User: The target is a DUF4440 domain-containing protein from Marispirochaeta.

Target sequence: MTDTNGISKKELIAREELLLNKGIRNDREQINRIVEENCIEIDEHGRKAYSSKAGLEKLDGVFYISDTASEMIMLSEDTALLLYEAVKTKNNSRTKANCSSIWKSTNGEWKVIFHQRTNLRE

Starting nanobody, numbered sequentially: EVQLVESGGGLVQTGGSLRLSCTASGSFSKINRIGWYRQVPGTQYELVAGIYTETLIAYEDSVKGRFTISRDNAKNTLYLQMNSLKPEDTGMYYCAGVSEGKDDRSWGQGTQVTVSS

All structures and binding changes here come from a model's predictions for each variant, not from measurements.

What does Arg33Asp/Thr53Val/Thr55Glu do to the binder?

Advisor: It ranks far worse than the start. Binder Arg33 originally forms salt bridges with target Glu17 and Asp67, so an aspartate may be repelled. The model cannot place this variant reliably, however, and no mutation can be singled out.

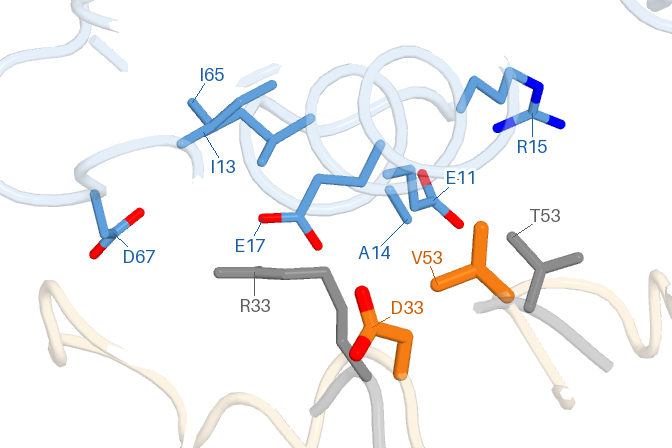
Arg33Asp and Thr53Val near target Ala14, Glu17 and Asp67, with old side chains gray, new ones orange and target residues blue. These views use one predicted model apiece and draw its polar contacts as dashes; the text goes by what most predictions agree on, which may be fewer bonds.

User: What about Val98Ile/Asp103Ala/Arg105Met?

Advisor: Predicted binding is improved, making this the running best. In CDR3, Ile98 rests against target Tyr64 and Ser66, whereas valine only grazes Asp67. Met105 trades a salt bridge with target Glu17 for packing against Tyr64, and Ala103 gives up hydrogen bonds to target residues 66–68. Binder Gly101 and Lys102 gain backbone hydrogen bonds to target Asp67. Together, these bonds and the nonpolar cover on Tyr64 seem to outweigh the losses.

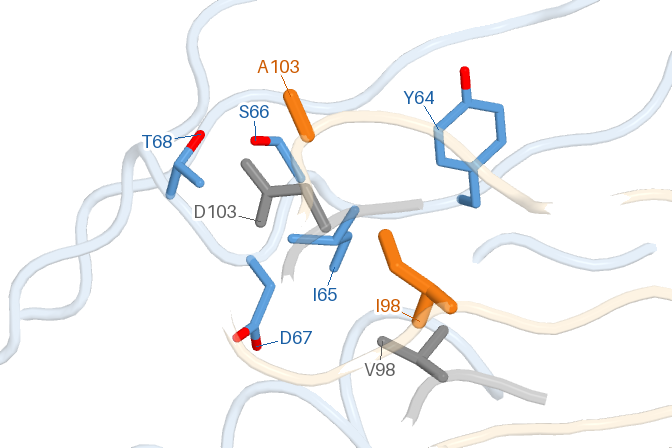
Asp103Ala and Val98Ile beside target Tyr64, Ser66, Asp67 and Thr68.

User: And Tyr59Arg/Ile98Asn/Asp104Ala on that background?

Advisor: It is much less likely to bind, by the model, which finds no dependable pose. Possible costs include losing Ile98's nonpolar packing and Asp104's bonds to target Tyr64 and Arg94.

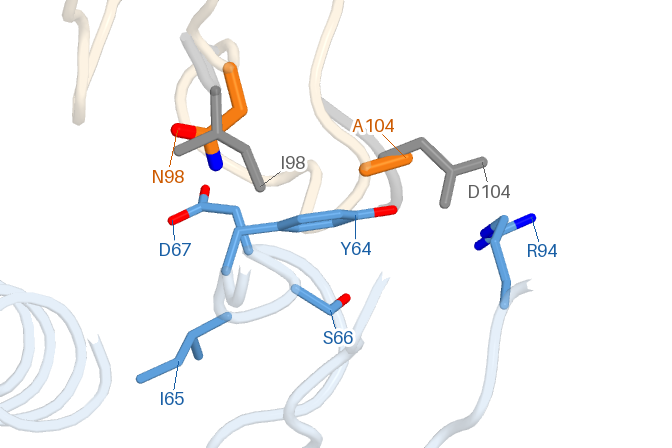
Ile98Asn and Asp104Ala overlaid on the earlier pose, near target Tyr64, Ser66 and Arg94.

User: How does Tyr52Trp/Leu56Val/Asp104Gln fare?

Advisor: It ranks far below the running best. Trp52 lacks tyrosine's contact with target Ala14 and hydrogen bond to Asn21. Val56 meets target Ala14 instead of Arg15, and neutral Gln104 touches target Arg94 without a salt bridge. Their effects cannot be separated here.

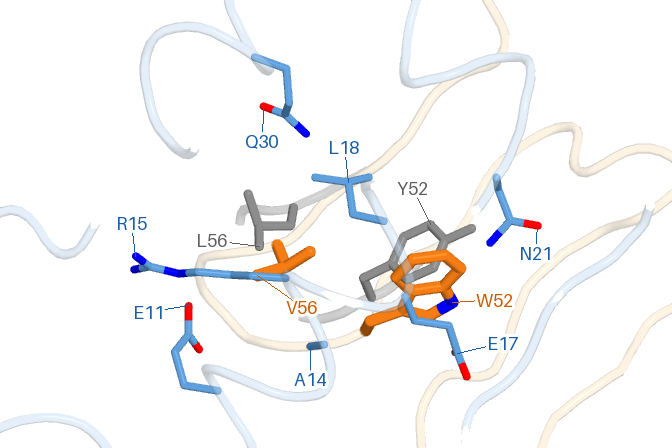
Tyr52Trp and Leu56Val near target Ala14, Arg15, Leu18 and Asn21.

User: What happens with Ala58Gly?

Advisor: It ranks better and becomes the running best. Neither residue makes much contact itself, but binder Leu47 and Tyr52 now reach target Ile24, and Tyr59's backbone bonds to target Asn26. Removing the methyl may let CDR2 settle differently, although contacts with target Asp27 and Val62 are lost.

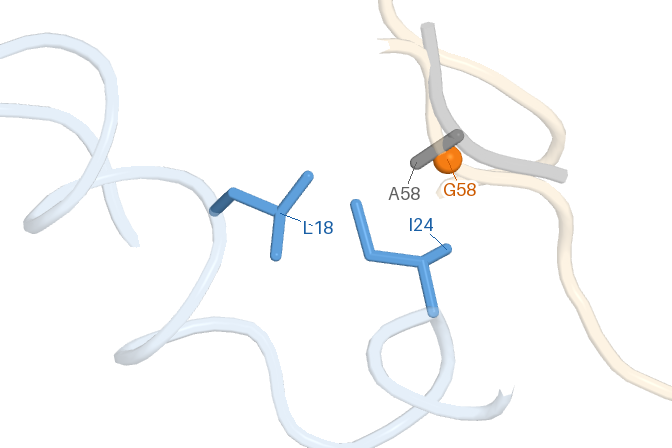
Ala58Gly beside target Leu18 and Ile24.

User: And Leu56Val alone?

Advisor: Predicted binding is sharply reduced. Leucine spans target Arg15, Leu18 and Gln30; valine keeps the first two but exchanges Gln30 for Ala14. The hydrogen bonds to target Asn26 also disappear, suggesting that the shorter side chain seats this region less well.

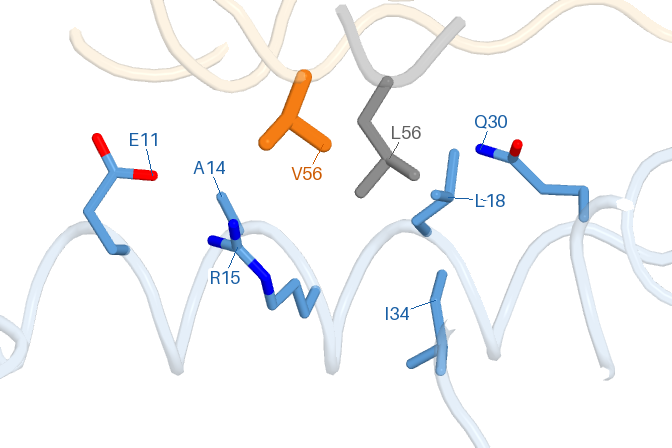
Leu56Val among target Ala14, Arg15, Leu18 and Gln30.

User: What does Tyr52Phe do?

Advisor: Predicted binding is essentially unchanged. Both rings lie against target Ala14, Glu17, Leu18 and Ile24, so the hydroxyl appears dispensable. The running best keeps tyrosine.

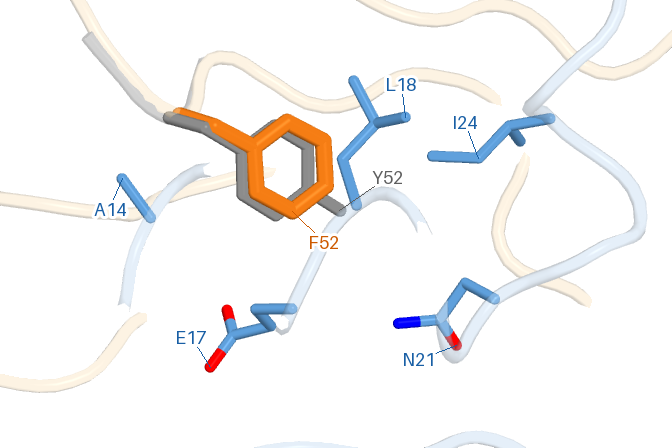
Tyr52Phe facing target Ala14, Glu17, Leu18 and Ile24.

User: How about Thr53Ile/Leu56Val/Ile57Leu?

Advisor: It ranks far worse. The binder shifts: Ile53 meets target Lys10, Val56 only brushes target Leu18, and residue 57's backbone bond moves from target Gln30 to Asn21. Leu56Val is damaging alone, so the other mutations' roles remain unclear.

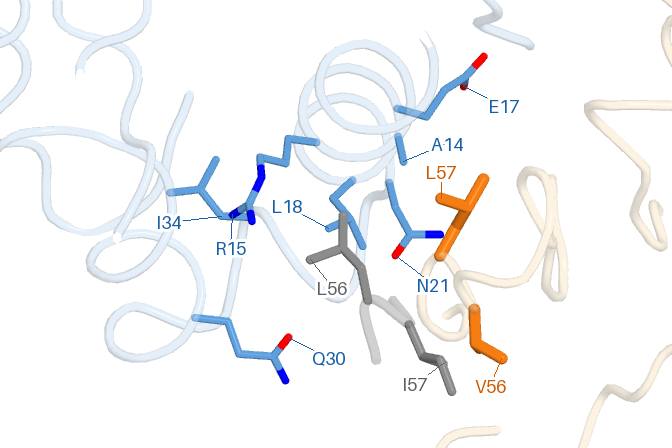
Ile57Leu and Leu56Val near target Glu17, Leu18, Asn21 and Gln30.

User: And Lys102Arg?

Advisor: It ranks about level and is not carried forward. Either residue bonds to target Asp67 backbone to backbone, which probably explains why the swap matters little.

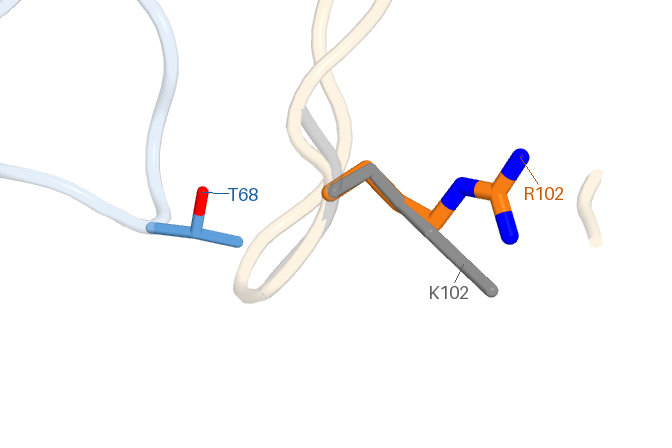
Lys102Arg near target Thr68.

User: What about Leu56Tyr/Tyr59Lys/Met105Arg?

Advisor: The model makes binding much less likely. Tyr56 reaches target Arg33 and Ile34 but leaves Gln30, and Lys59 lacks the backbone bond to target Asn26. Arg105 regains its salt bridge with target Glu17, while binder Ile98 comes off target Tyr64. The added contacts apparently fail to compensate.

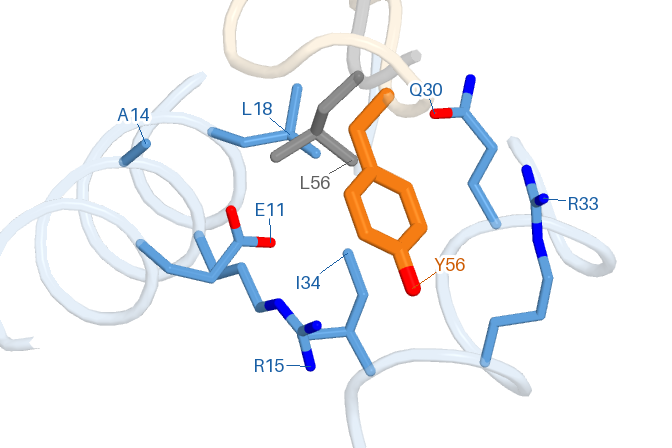
Leu56Tyr among target Arg15, Leu18, Gln30, Arg33 and Ile34.

User: How does Glu100Asp compare?

Advisor: It ranks much the same, so Glu100 stays. The shorter acid still pairs with target Lys10, and its closeness to the negatively charged target Asp67 carries no evident cost.

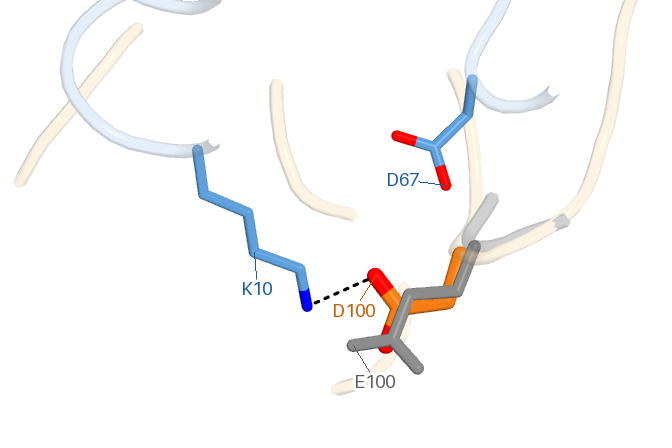
Glu100Asp near target Lys10 and Asp67.

User: And Arg33Lys in the binder?

Advisor: Predicted binding falls steeply. Arginine lies against target Ala14, forms a salt bridge with Glu17 and hydrogen-bonds to Ile65's backbone. Lysine keeps only packing against Glu17. Positive charge alone seems insufficient, perhaps because arginine's broad guanidinium group can engage several partners at once.

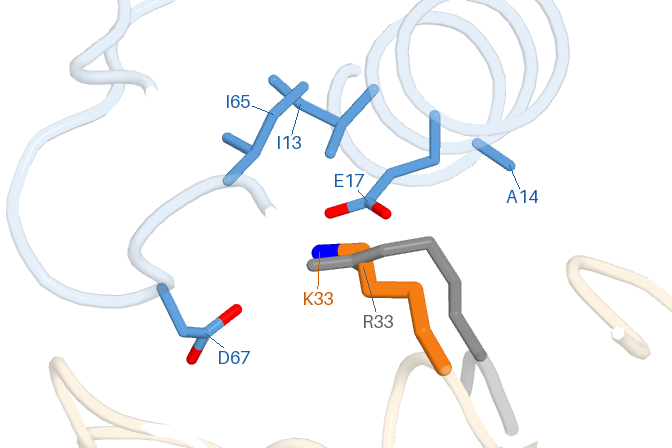
Arg33Lys near target Ala14, Glu17 and Ile65.

User: What does Ile57Ser/Ile98Asn/Ala103Trp do?

Advisor: It ranks far worse, with no trustworthy pose to interpret. Polar Asn98 may suit target Tyr64 poorly, and Trp103 might crowd a spot where alanine scarcely touches the target. Residue 57's former bond to target Gln30 uses its backbone, leaving serine's effect uncertain.

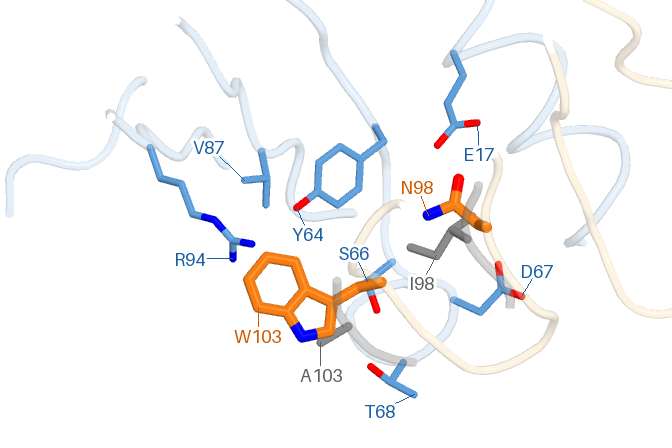
Ala103Trp and Ile98Asn near target Tyr64, Ser66, Asp67 and Thr68.

User: What about Arg33Gly?

Advisor: This variant is far less likely to bind, by the model. Glycine has no side chain to bond with target Glu17 or Ile65, and binder contacts with target Asn26 and Ser66 also drop away. As with lysine, losing arginine's bonds is the likely cause.

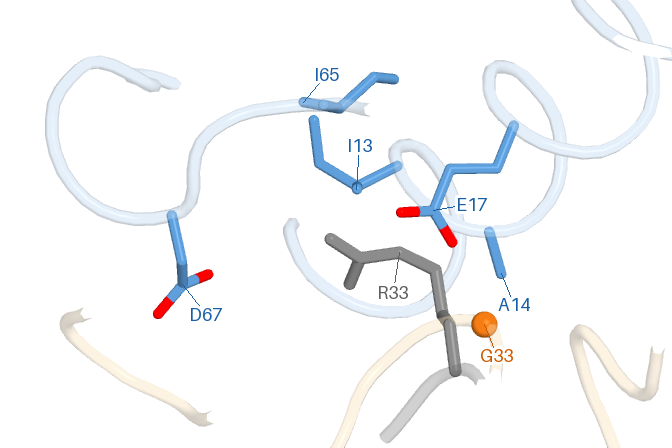
Arg33Gly near target Ala14, Glu17 and Ile65.

User: And Gly58Thr/Tyr59Met/Asp104Glu?

Advisor: Predicted binding is greatly reduced. Thr58 makes little contact, Met59 loses the backbone bond to target Asn26, and binder Leu47 leaves target Asn21 and Ile24. Glu104 holds target Arg94 but not Tyr64. Bulk at position 58 may undo glycine's benefit, though this variant does not isolate it.

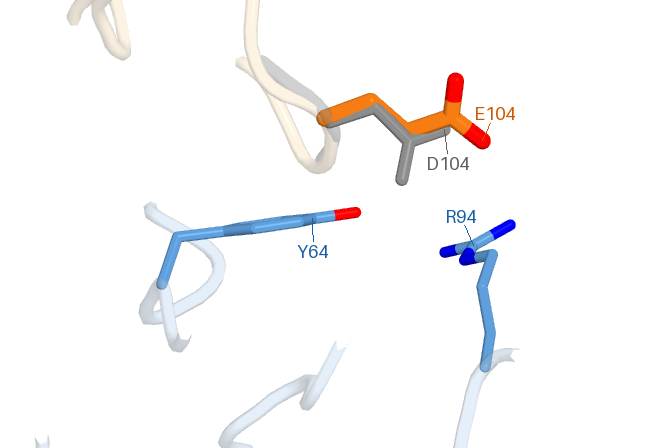
Asp104Glu beside target Tyr64 and Arg94.

User: How does Tyr52His/Leu56Arg/Glu100Tyr fare?

Advisor: It ranks much worse, and its placement is too uncertain to read contacts from. Plausibly, more polar residues at 52 and 56 suit target Leu18 poorly, while Tyr100 cannot form the salt bridge with target Lys10.

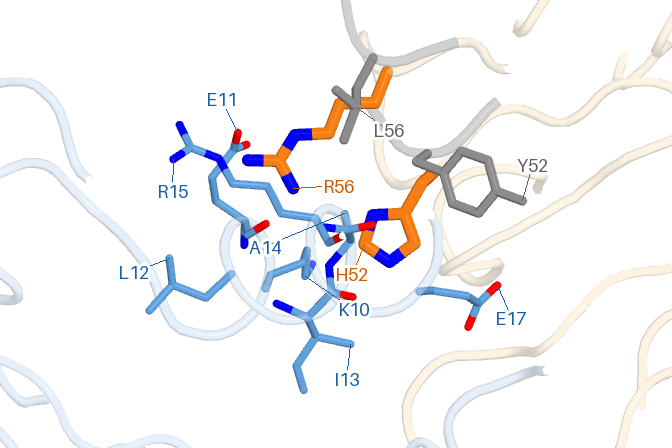
Tyr52His and Leu56Arg overlaid on the earlier pose, near target Ala14, Arg15 and Glu17.

User: What about Asn32Trp/Thr53Tyr/Tyr59Leu?

Advisor: Predicted binding drops greatly. Trp32 adds target Ile13 to its Lys10 contact, and Tyr53 leans on target Lys10 and Glu11. However, Leu59 lacks the bond to target Asn26, and binder Tyr52 and Leu56 lose target Ile24 and Gln30, respectively. New packing at one edge may come at the other's expense.

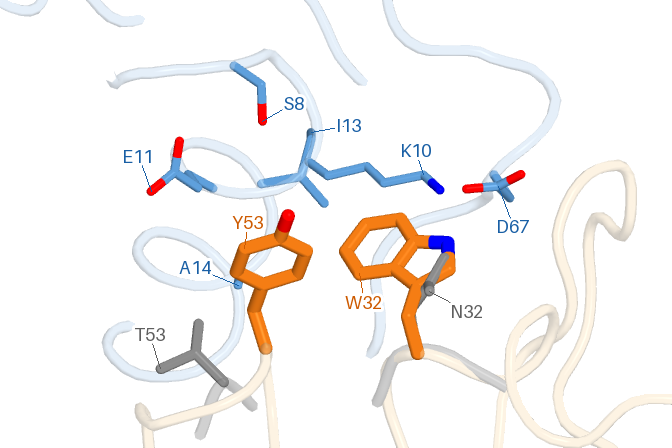
Asn32Trp and Thr53Tyr near target Lys10, Glu11 and Ile13.

User: And Asp104Asn?

Advisor: The ranking hardly moves, and Asp104 stays. Asparagine hydrogen-bonds to both target Tyr64 and Arg94, apparently making up for the lost salt bridge.

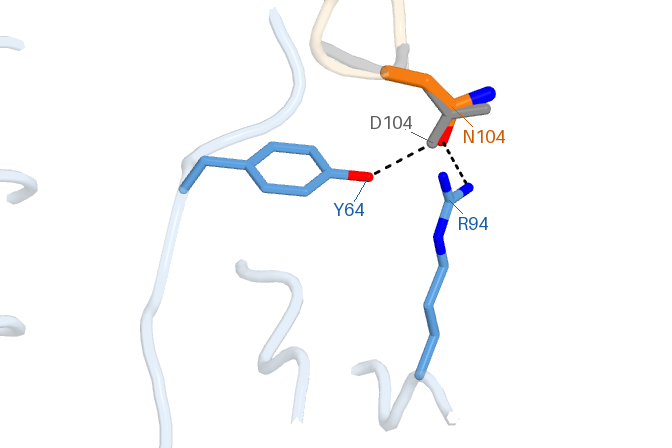
Asp104Asn beside target Tyr64 and Arg94.

User: Which design is best overall, and what does this target want?

Advisor: The best carries Ala58Gly/Val98Ile/Asp103Ala/Arg105Met and ranks far above the start, with a confidently predicted interface.

Final sequence: EVQLVESGGGLVQTGGSLRLSCTASGSFSKINRIGWYRQVPGTQYELVAGIYTETLIGYEDSVKGRFTISRDNAKNTLYLQMNSLKPEDTGMYYCAGISEGKADMSWGQGTQVTVSS

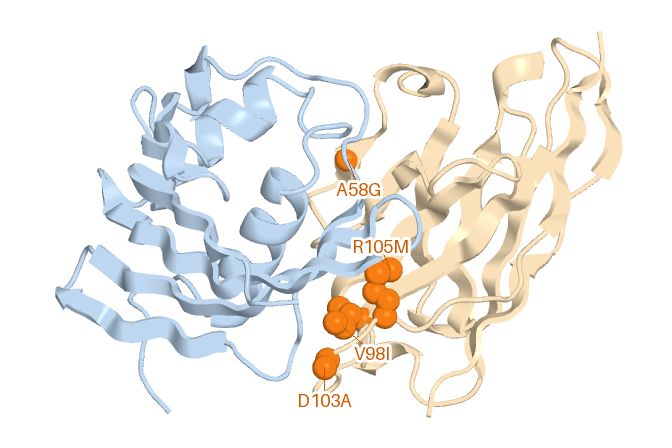
The final complex, with the target pale blue, the binder pale orange and side chains that differ from the start as orange spheres.

Against the target helix bearing Ala14, Glu17 and Leu18, the predictions favor arginine at binder position 33, tyrosine or phenylalanine at 52, and leucine at 56. They also favor glycine at 58, which seems to help nearby residues reach target Ile24 and Asn26.

In CDR3, they favor nonpolar Ile98 and Met105 against target Tyr64 with a small Ala103, a combination supported only as a set. Position 104 accepts aspartate or asparagine to link target Tyr64 and Arg94, and either acid at 100 pairs with target Lys10. Position 102 bonds through its backbone and tolerates lysine or arginine.

The predictions argue most directly against replacing binder Arg33, even with lysine, or shortening Leu56 to valine. Asparagine at 98 and replacements of Tyr59 also look risky, though they appear only alongside other mutations.